The target was a carbonic anhydrase from Bacillota.

Target sequence: MNYTREKLLNGNKRYLISSNSNLRIDTAENGQKPYAVVLCCSDSRVIPEKIFDADIGELFVIRVAGNVLDNHQMGSIEYALKHLNCNHIIVLGHTGCGAVHAAITKKGDGFIKHITDEICKAIGDEKDEYNACKLNALYAANRLKTELLENSSASNIVIECAIYDIKSGEVEWL

Starting nanobody, numbered sequentially along its chain: QVQLVESGGGLVQAGGSLRLSCAASGSILRRNIVGWYRQAPGKQRELVAAISALGSTIYADSVKGRFTLSRDNAKNTVYLQMNSLKPEDTAVYYCNVYEDEHYWGQGTQVTVSS

Computed backbone of the complex, before any changes:
Amino acid sequence: MNYTREKLLNGNKRYLISSNSNLRIDTAENGQKPYAVVLCCSDSRVIPEKIFDADIGELFVIRVAGNVLDNHQMGSIEYALKHLNCNHIIVLGHTGCGAVHAAITKKGDGFIKHITDEICKAIGDEKDEYNACKLNALYAANRLKTELLENSSASNIVIECAIYDIKSGEVEWL
Amino acid sequence: QVQLVESGGGLVQAGGSLRLSCAASGSILRRNIVGWYRQAPGKQRELVAAISALGSTIYADSVKGRFTLSRDNAKNTVYLQMNSLKPEDTAVYYCNVYEDEHYWGQGTQVTVSS
Repeated sequence: MNYTREKLLNGNKRYLISSNSNLRIDTAENGQKPYAVVLCCSDSRVIPEKIFDADIGELFVIRVAGNVLDNHQMGSIEYALKHLNCNHIIVLGHTGCGAVHAAITKKGDGFIKHITDEICKAIGDEKDEYNACKLNALYAANRLKTELLENSSASNIVIECAIYDIKSGEVEWL
Repeated sequence: QVQLVESGGGLVQAGGSLRLSCAASGSILRRNIVGWYRQAPGKQRELVAAISALGSTIYADSVKGRFTLSRDNAKNTVYLQMNSLKPEDTAVYYCNVYEDEHYWGQGTQVTVSS
């Protein structure tokens, strides 16, 4: 057994002991009822459930490098709106984002270029990483409003933007 | 063709106020993030403030509490209210919007004398 698989197996053993088994069983039998959708970066330091002290079934999380949108993220969010009645969407950007840095420095290639090109739409020539992370999050939220929600029958949906500071641990709401 | 027209710049004494406007035809400002940037002589262009279609705003640290960004959708115009102006705010101010490409206005000069 390789080292990585062993770490994952041991982590799952601890999870089975420490997790809220009542919530796990209840949501398996009755379905999830999350109170918010969170679109965030895949960065290993950004863990929405830990940041917001959320448990099993509470958040509907979409993770992608640079918290960008393509049809898969749009479809996931639409699913939560239509089928889970989740009316609150948070676009959670973060400081020290590698995808944003790559967009600023124009260093995206291969499949990564799809991510950095999307970020470049938001940031243009912006060189300040903090401003760029904010612009990128605002752009994703703007796309959700204009491309997804304006074709939706739901009328009480809220979209918010926030930035997680990976050093301080604080969330700045925009 | 998208044309962004900035106006409202001028000469003002330190502590004074100016209101910049960015106007365009159609819905481009209403649907998109609108940013105000500035460039002082010999410096790189920097973000001053931006407003999304949702009304969310961001401000550079150097202008927080002094500048206020707002949108008038009926007039297809975005405003930057600049209060408590400092000589350091002297720059050419540019409006920016992205729709398929980044559009920039020609800029409006703001000069703050001490």

All structures and binding effects described here were computed, not measured.

## Variant 1: E99→V

The substitution E99→V, in CDR3, was predicted to strengthen binding and became the running best. Neither side chain made a lasting contact with the target, although binder S52 now rested against target L138. The benefit may have been indirect, through a change in loop shape or charge.

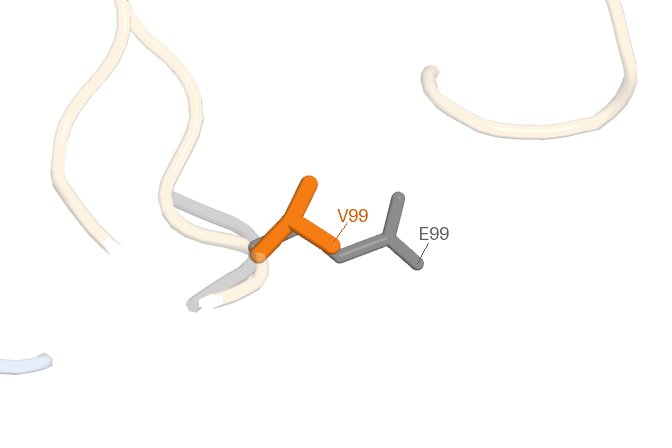
E99→V, with no target residue near enough to draw; close-ups show the old side chain in gray, the new in orange and target residues in blue. These views use one predicted model apiece and draw its polar contacts as dashes; some don't hold up in repeat predictions, and the text doesn't count them.

## Variant 2: Y98→Q

With Y98→Q in CDR3, predicted affinity was essentially unchanged, and tyrosine was retained. Glutamine preserved the packing against target K121, added a hydrogen bond to its backbone and reached target Y139. Losses elsewhere may have offset these gains: binder S52 left target L138, and binder H102 lost its hydrogen bond to the target C120 backbone.

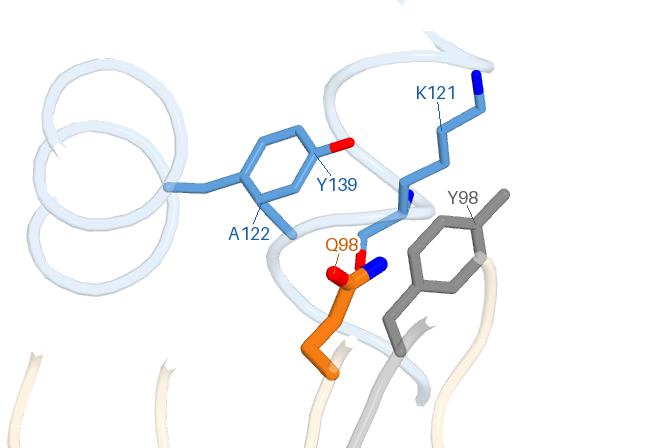
Y98→Q beside target K121, A122 and Y139.

## Variant 3: L54→F

L54→F, in CDR2, gave a better predicted binder and was carried forward. Leucine had lain against target A141, K145 and I159; phenylalanine kept A141 and K145 and exchanged I159 for N142. Its broad ring probably covered this helical surface more fully, including the nonpolar stem of the lysine.

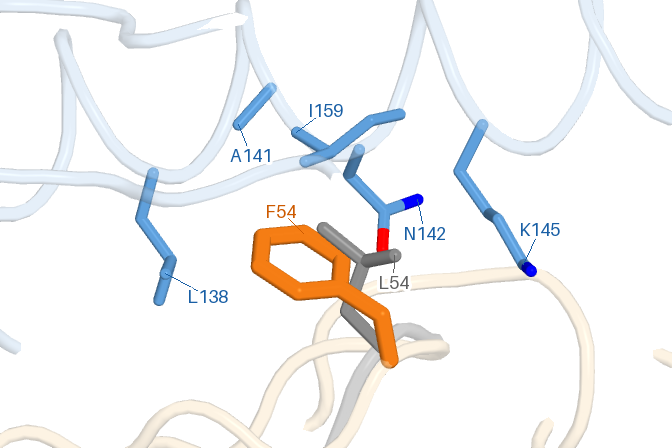
L54→F with target L138, A141, N142, K145 and I159.

## Variant 4: R31→K + S52→T

Combining R31→K in CDR1 with S52→T in CDR2 left predicted affinity about level, and neither was kept. Lysine retained the backbone hydrogen bond to target N142 but lost arginine's contacts with target T146 and its salt bridge to E150. Threonine touched target L138 as serine had. Elsewhere, binder Y98 left target Y139, while binder K64 no longer sat near the like charge of target K134, so losses and relief may have balanced.

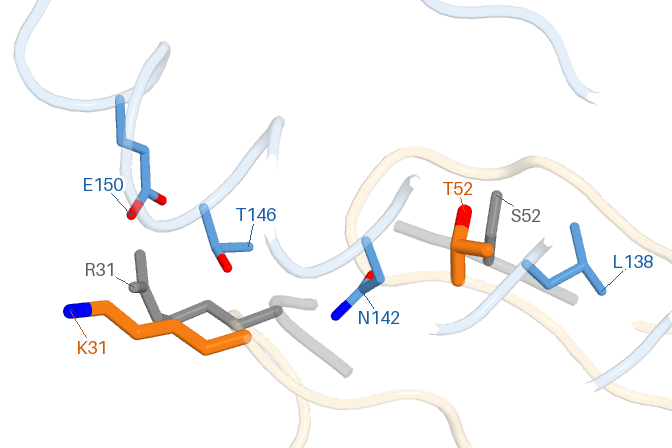
R31→K + S52→T with target L138, N142, T146 and E150.

## Variant 5: H102→E

The CDR3 substitution H102→E was predicted to weaken binding greatly and was discarded. Histidine had nestled against target K121 and G124, where a helix ends, and hydrogen-bonded to the K121 backbone. The variant could not be placed reliably on the target. Glutamate cannot donate a hydrogen bond to a backbone carbonyl, and its charge may also have been repelled by nearby target D125.

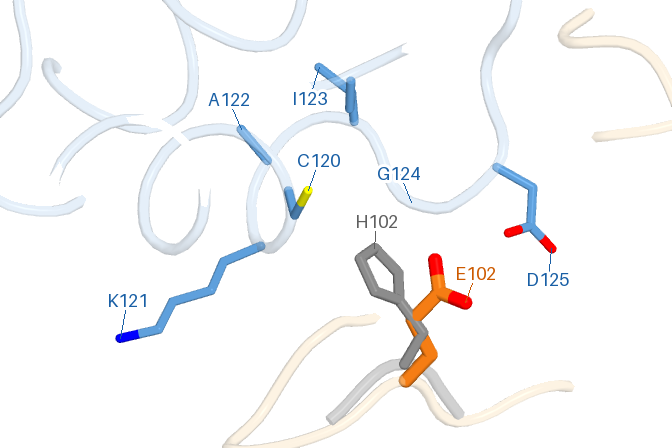
H102→E beside the target segment from C120 to D125.

## Variant 6: L29→F + I33→V

Predicted affinity was higher with L29→F + I33→V, both in CDR1, and this variant became the running best. Position 29 had no persistent target contact before or after. The smaller valine at 33 kept target Y139 and N142 but released L138.

Elsewhere, binder S52 met target N142, binder Y59 formed a backbone hydrogen bond to target K134, and binder W104 lay against target D125, while binder Y98 left target Y139. This suggested that the nanobody had settled differently, though the effect could not be assigned to either substitution alone.

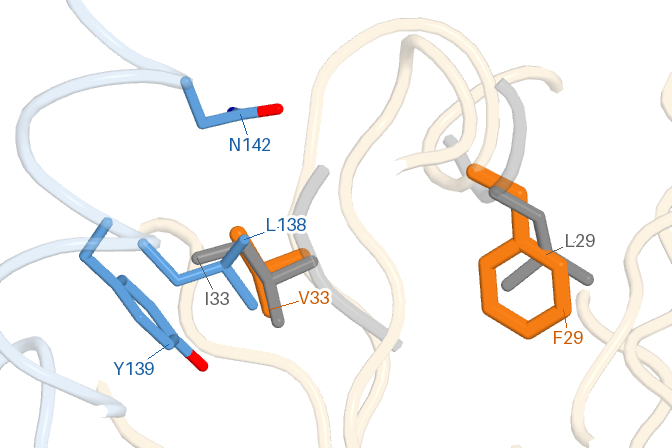
L29→F + I33→V with target L138, Y139 and N142.

## Variant 7: S52→W

S52→W, in CDR2, produced a far poorer predicted binder, so serine stayed. The small serine had fitted against target L138 and N142, whereas tryptophan yielded no dependable model of the complex. There was probably too little room for an indole ring so close to the helix.

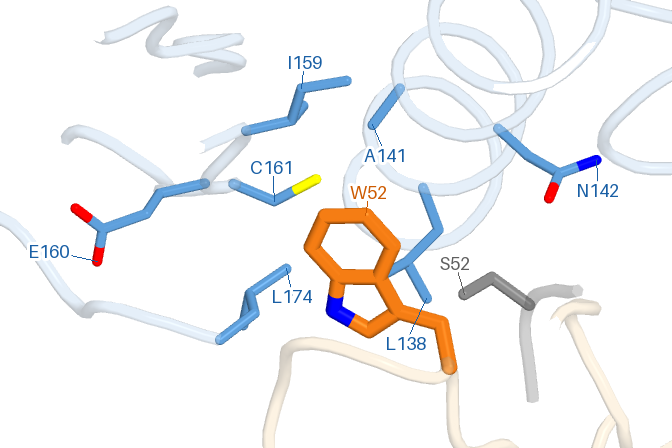
S52→W with target residues including L138, A141, N142 and C161.

## Variant 8: I58→M

Predicted affinity was lower after I58→M in CDR2, and the substitution was dropped. Both side chains touched target K134 and L135, but methionine reached the polar N131 in place of the hydrophobic L138 and L174. Branched isoleucine seemed the better fit for this leucine-rich patch. The salt bridge from binder R45 to target D125 also disappeared, as did part of binder H102's hold on target C120 and K121.

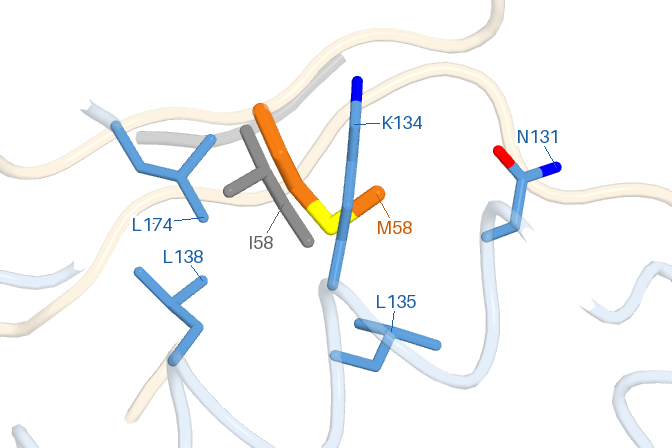
I58→M with target N131, K134, L135, L138 and L174.

## Variant 9: R31→K

On its own, R31→K made no appreciable difference to predicted affinity, and arginine remained. This time lysine preserved both the backbone hydrogen bond to target N142 and the salt bridge to target E150. Only the packing and hydrogen bond at target T146 were lost, which suggested that they contributed little.

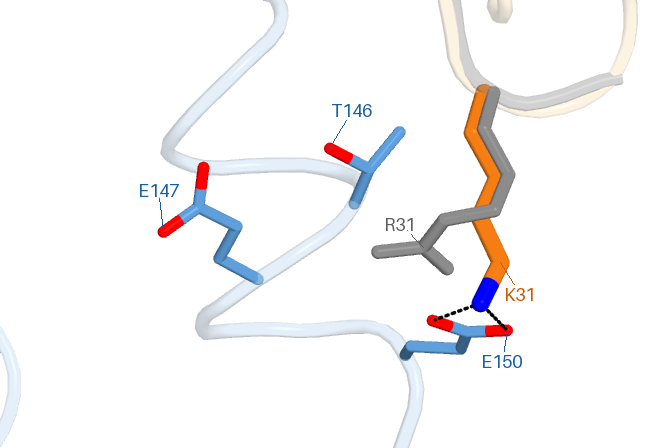
R31→K near target T146, E147 and E150.

## Variant 10: Y98→N

Y98→N, in CDR3, was predicted to weaken binding sharply and was not adopted. Asparagine hydrogen-bonded to the backbone of target K121 and A122 and touched Y139, but gave up tyrosine's packing against K121. The longer glutamine, tolerated in variant 2, had kept that packing, so reach along the lysine may have mattered more than added hydrogen bonds. The change also spread: binder R31, L47 and H102 lost hydrogen bonds, while binder F54, S56 and D100 gained contacts.

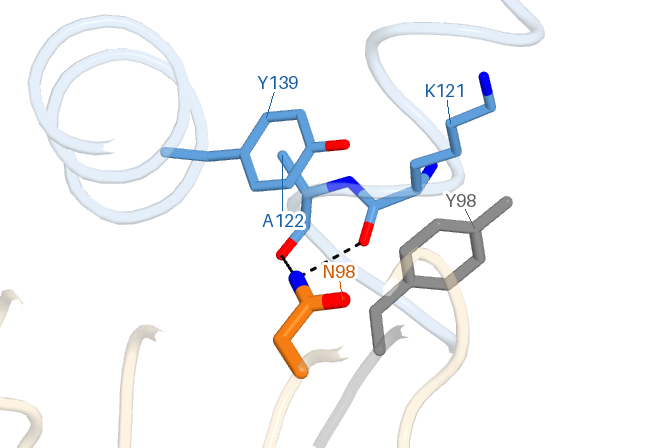
Y98→N beside target K121, A122 and Y139.

## Variant 11: N96→E

At the base of CDR3, N96→E made the nanobody a poorer predicted binder and was set aside. Neither residue engaged the target steadily, so direct contacts did not explain the result. An indirect shift was possible, since binder F54 moved from target A141 and N142 toward T146, and binder H102 lost its hydrogen bond to the target K121 backbone.

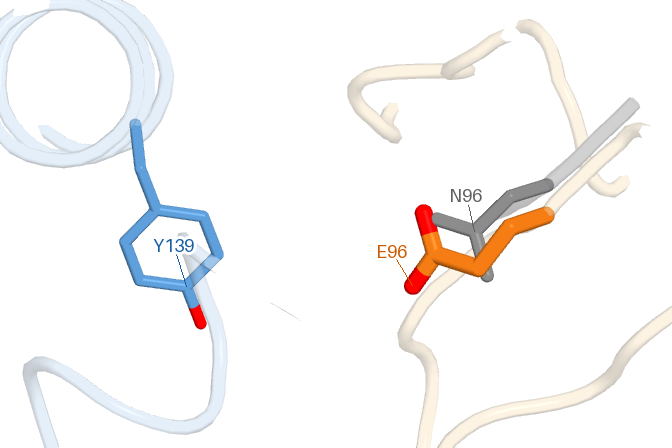
N96→E with target Y139.

## Variant 12: A53→G + Y98→N

Predicted affinity was much lower for A53→G + Y98→N, in CDR2 and CDR3, and the running best stood. Glycine kept alanine's backbone hydrogen bond to target N142 and added another to K145. Asparagine again traded packing on target K121 for a bond to its backbone and contact with Y139. Because Y98→N alone had been very damaging, it could account for this outcome, leaving the effect of glycine unresolved.

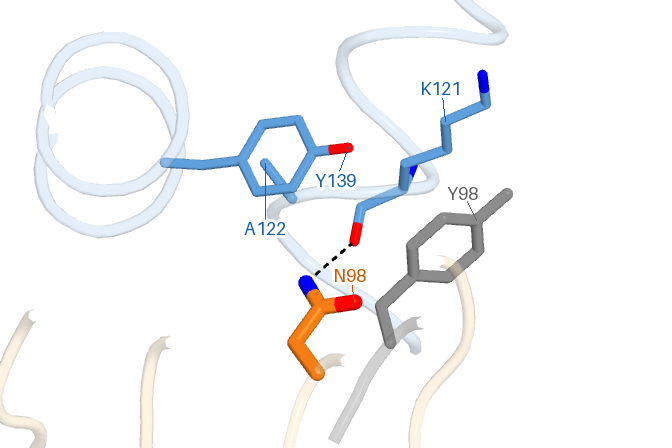
The Y98→N substitution of this pair, with target K121, A122 and Y139.

## Variant 13: S56→L

A better predicted binder resulted from S56→L in CDR2, and it became the running best. Serine had only grazed target L138, whereas leucine lay against both L138 and C161 on a neighboring strand. Binder V33 also regained target L138, although binder F54 left target N142. The larger nonpolar side chain probably buried hydrophobic surface that serine had left uncovered.

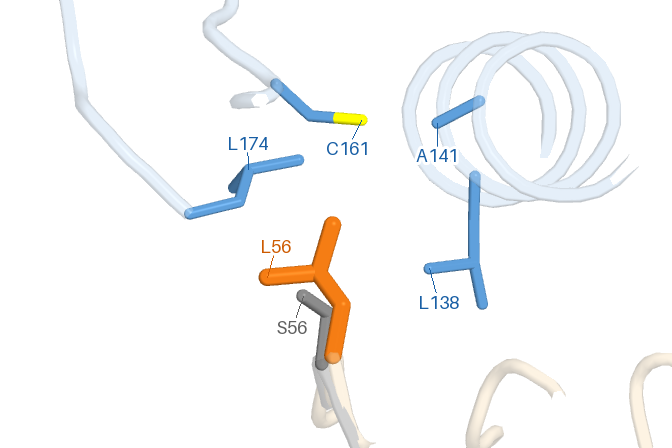
S56→L with target L138, A141, C161 and L174.

## Variant 14: R31→A + L56→Y

Together, R31→A + L56→Y, in CDR1 and CDR2, were predicted to weaken binding, and neither was retained. Alanine kept the backbone hydrogen bond to target N142 but lost T146 and the E150 salt bridge. Tyrosine kept leucine's partners, extended to target E160 and L174, and hydrogen-bonded to the backbone of target C161 and L174. Either the missing positive charge or the cost of accommodating a bulky, polar ring could have been responsible.

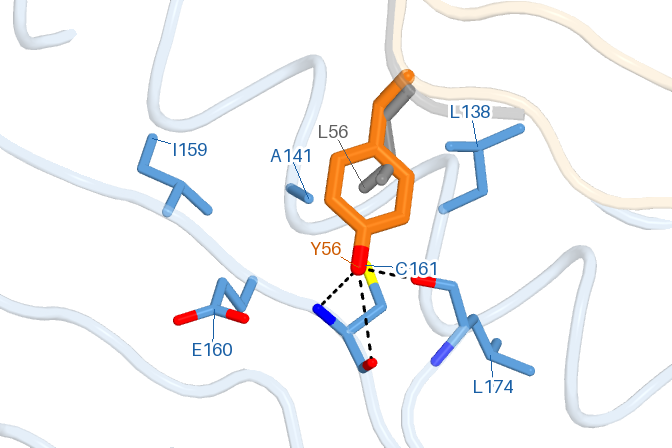
The L56→Y substitution of this pair, with target residues including L138, E160, C161 and L174.

## Variant 15: V33→N

With V33→N in CDR1, predicted affinity was lower, so valine was kept. Asparagine still touched target L138 and N142 but lost Y139, while binder F54 regained target N142. A polar amide was probably a poor replacement for valine's methyl groups beside a leucine and an aromatic ring.

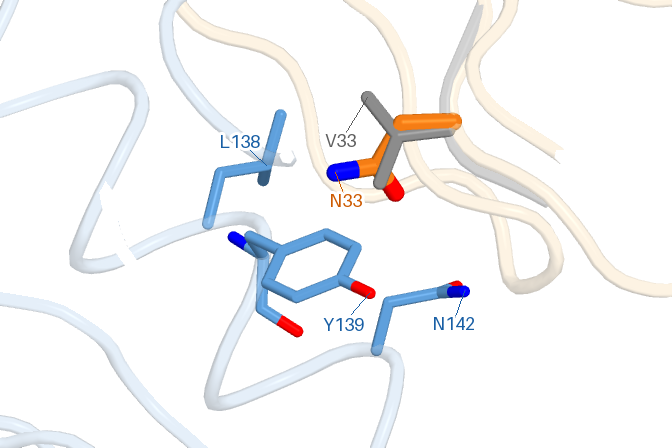
V33→N with target L138, Y139 and N142.

## The final design and the target's preferences

The best design overall was variant 13, carrying L29→F + I33→V + L54→F + S56→L + E99→V. It was a far better predicted binder than the starting nanobody, and its interface was modelled with confidence.

Final sequence: QVQLVESGGGLVQAGGSLRLSCAASGSIFRRNVVGWYRQAPGKQRELVAAISAFGLTIYADSVKGRFTLSRDNAKNTVYLQMNSLKPEDTAVYYCNVYVDEHYWGQGTQVTVSS

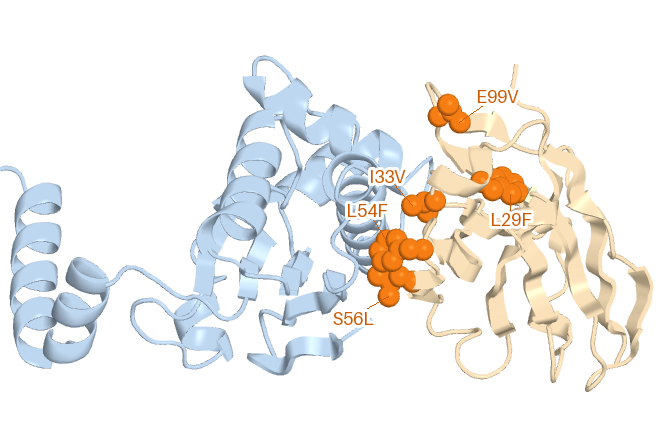
The final complex, with the target in pale blue, the binder in pale orange and side chains that differ from the start as orange spheres.

The predictions favored nonpolar coverage of the target helix running through K134, L138, N142 and K145, and of the adjacent strands. On the binder, this meant a compact hydrophobic residue at 33, an aromatic ring at 54, leucine at 56 and branched isoleucine at 58. A small residue suited position 52, while the backbones of binder 31 and 53 hydrogen-bonded to target N142. Either arginine or lysine at 31 could pair with target E150.

Around target K121 to D125, the predictions favored binder H102 and a side chain at 98 long enough to lie against K121, with framework R45 and W104 meeting target D125. They argued against bulk at binder 52, methionine at 58, asparagine at 33 or 98, and glutamate at 96, 99 or 102. Extra hydrogen bonds alone were no assurance of higher predicted affinity.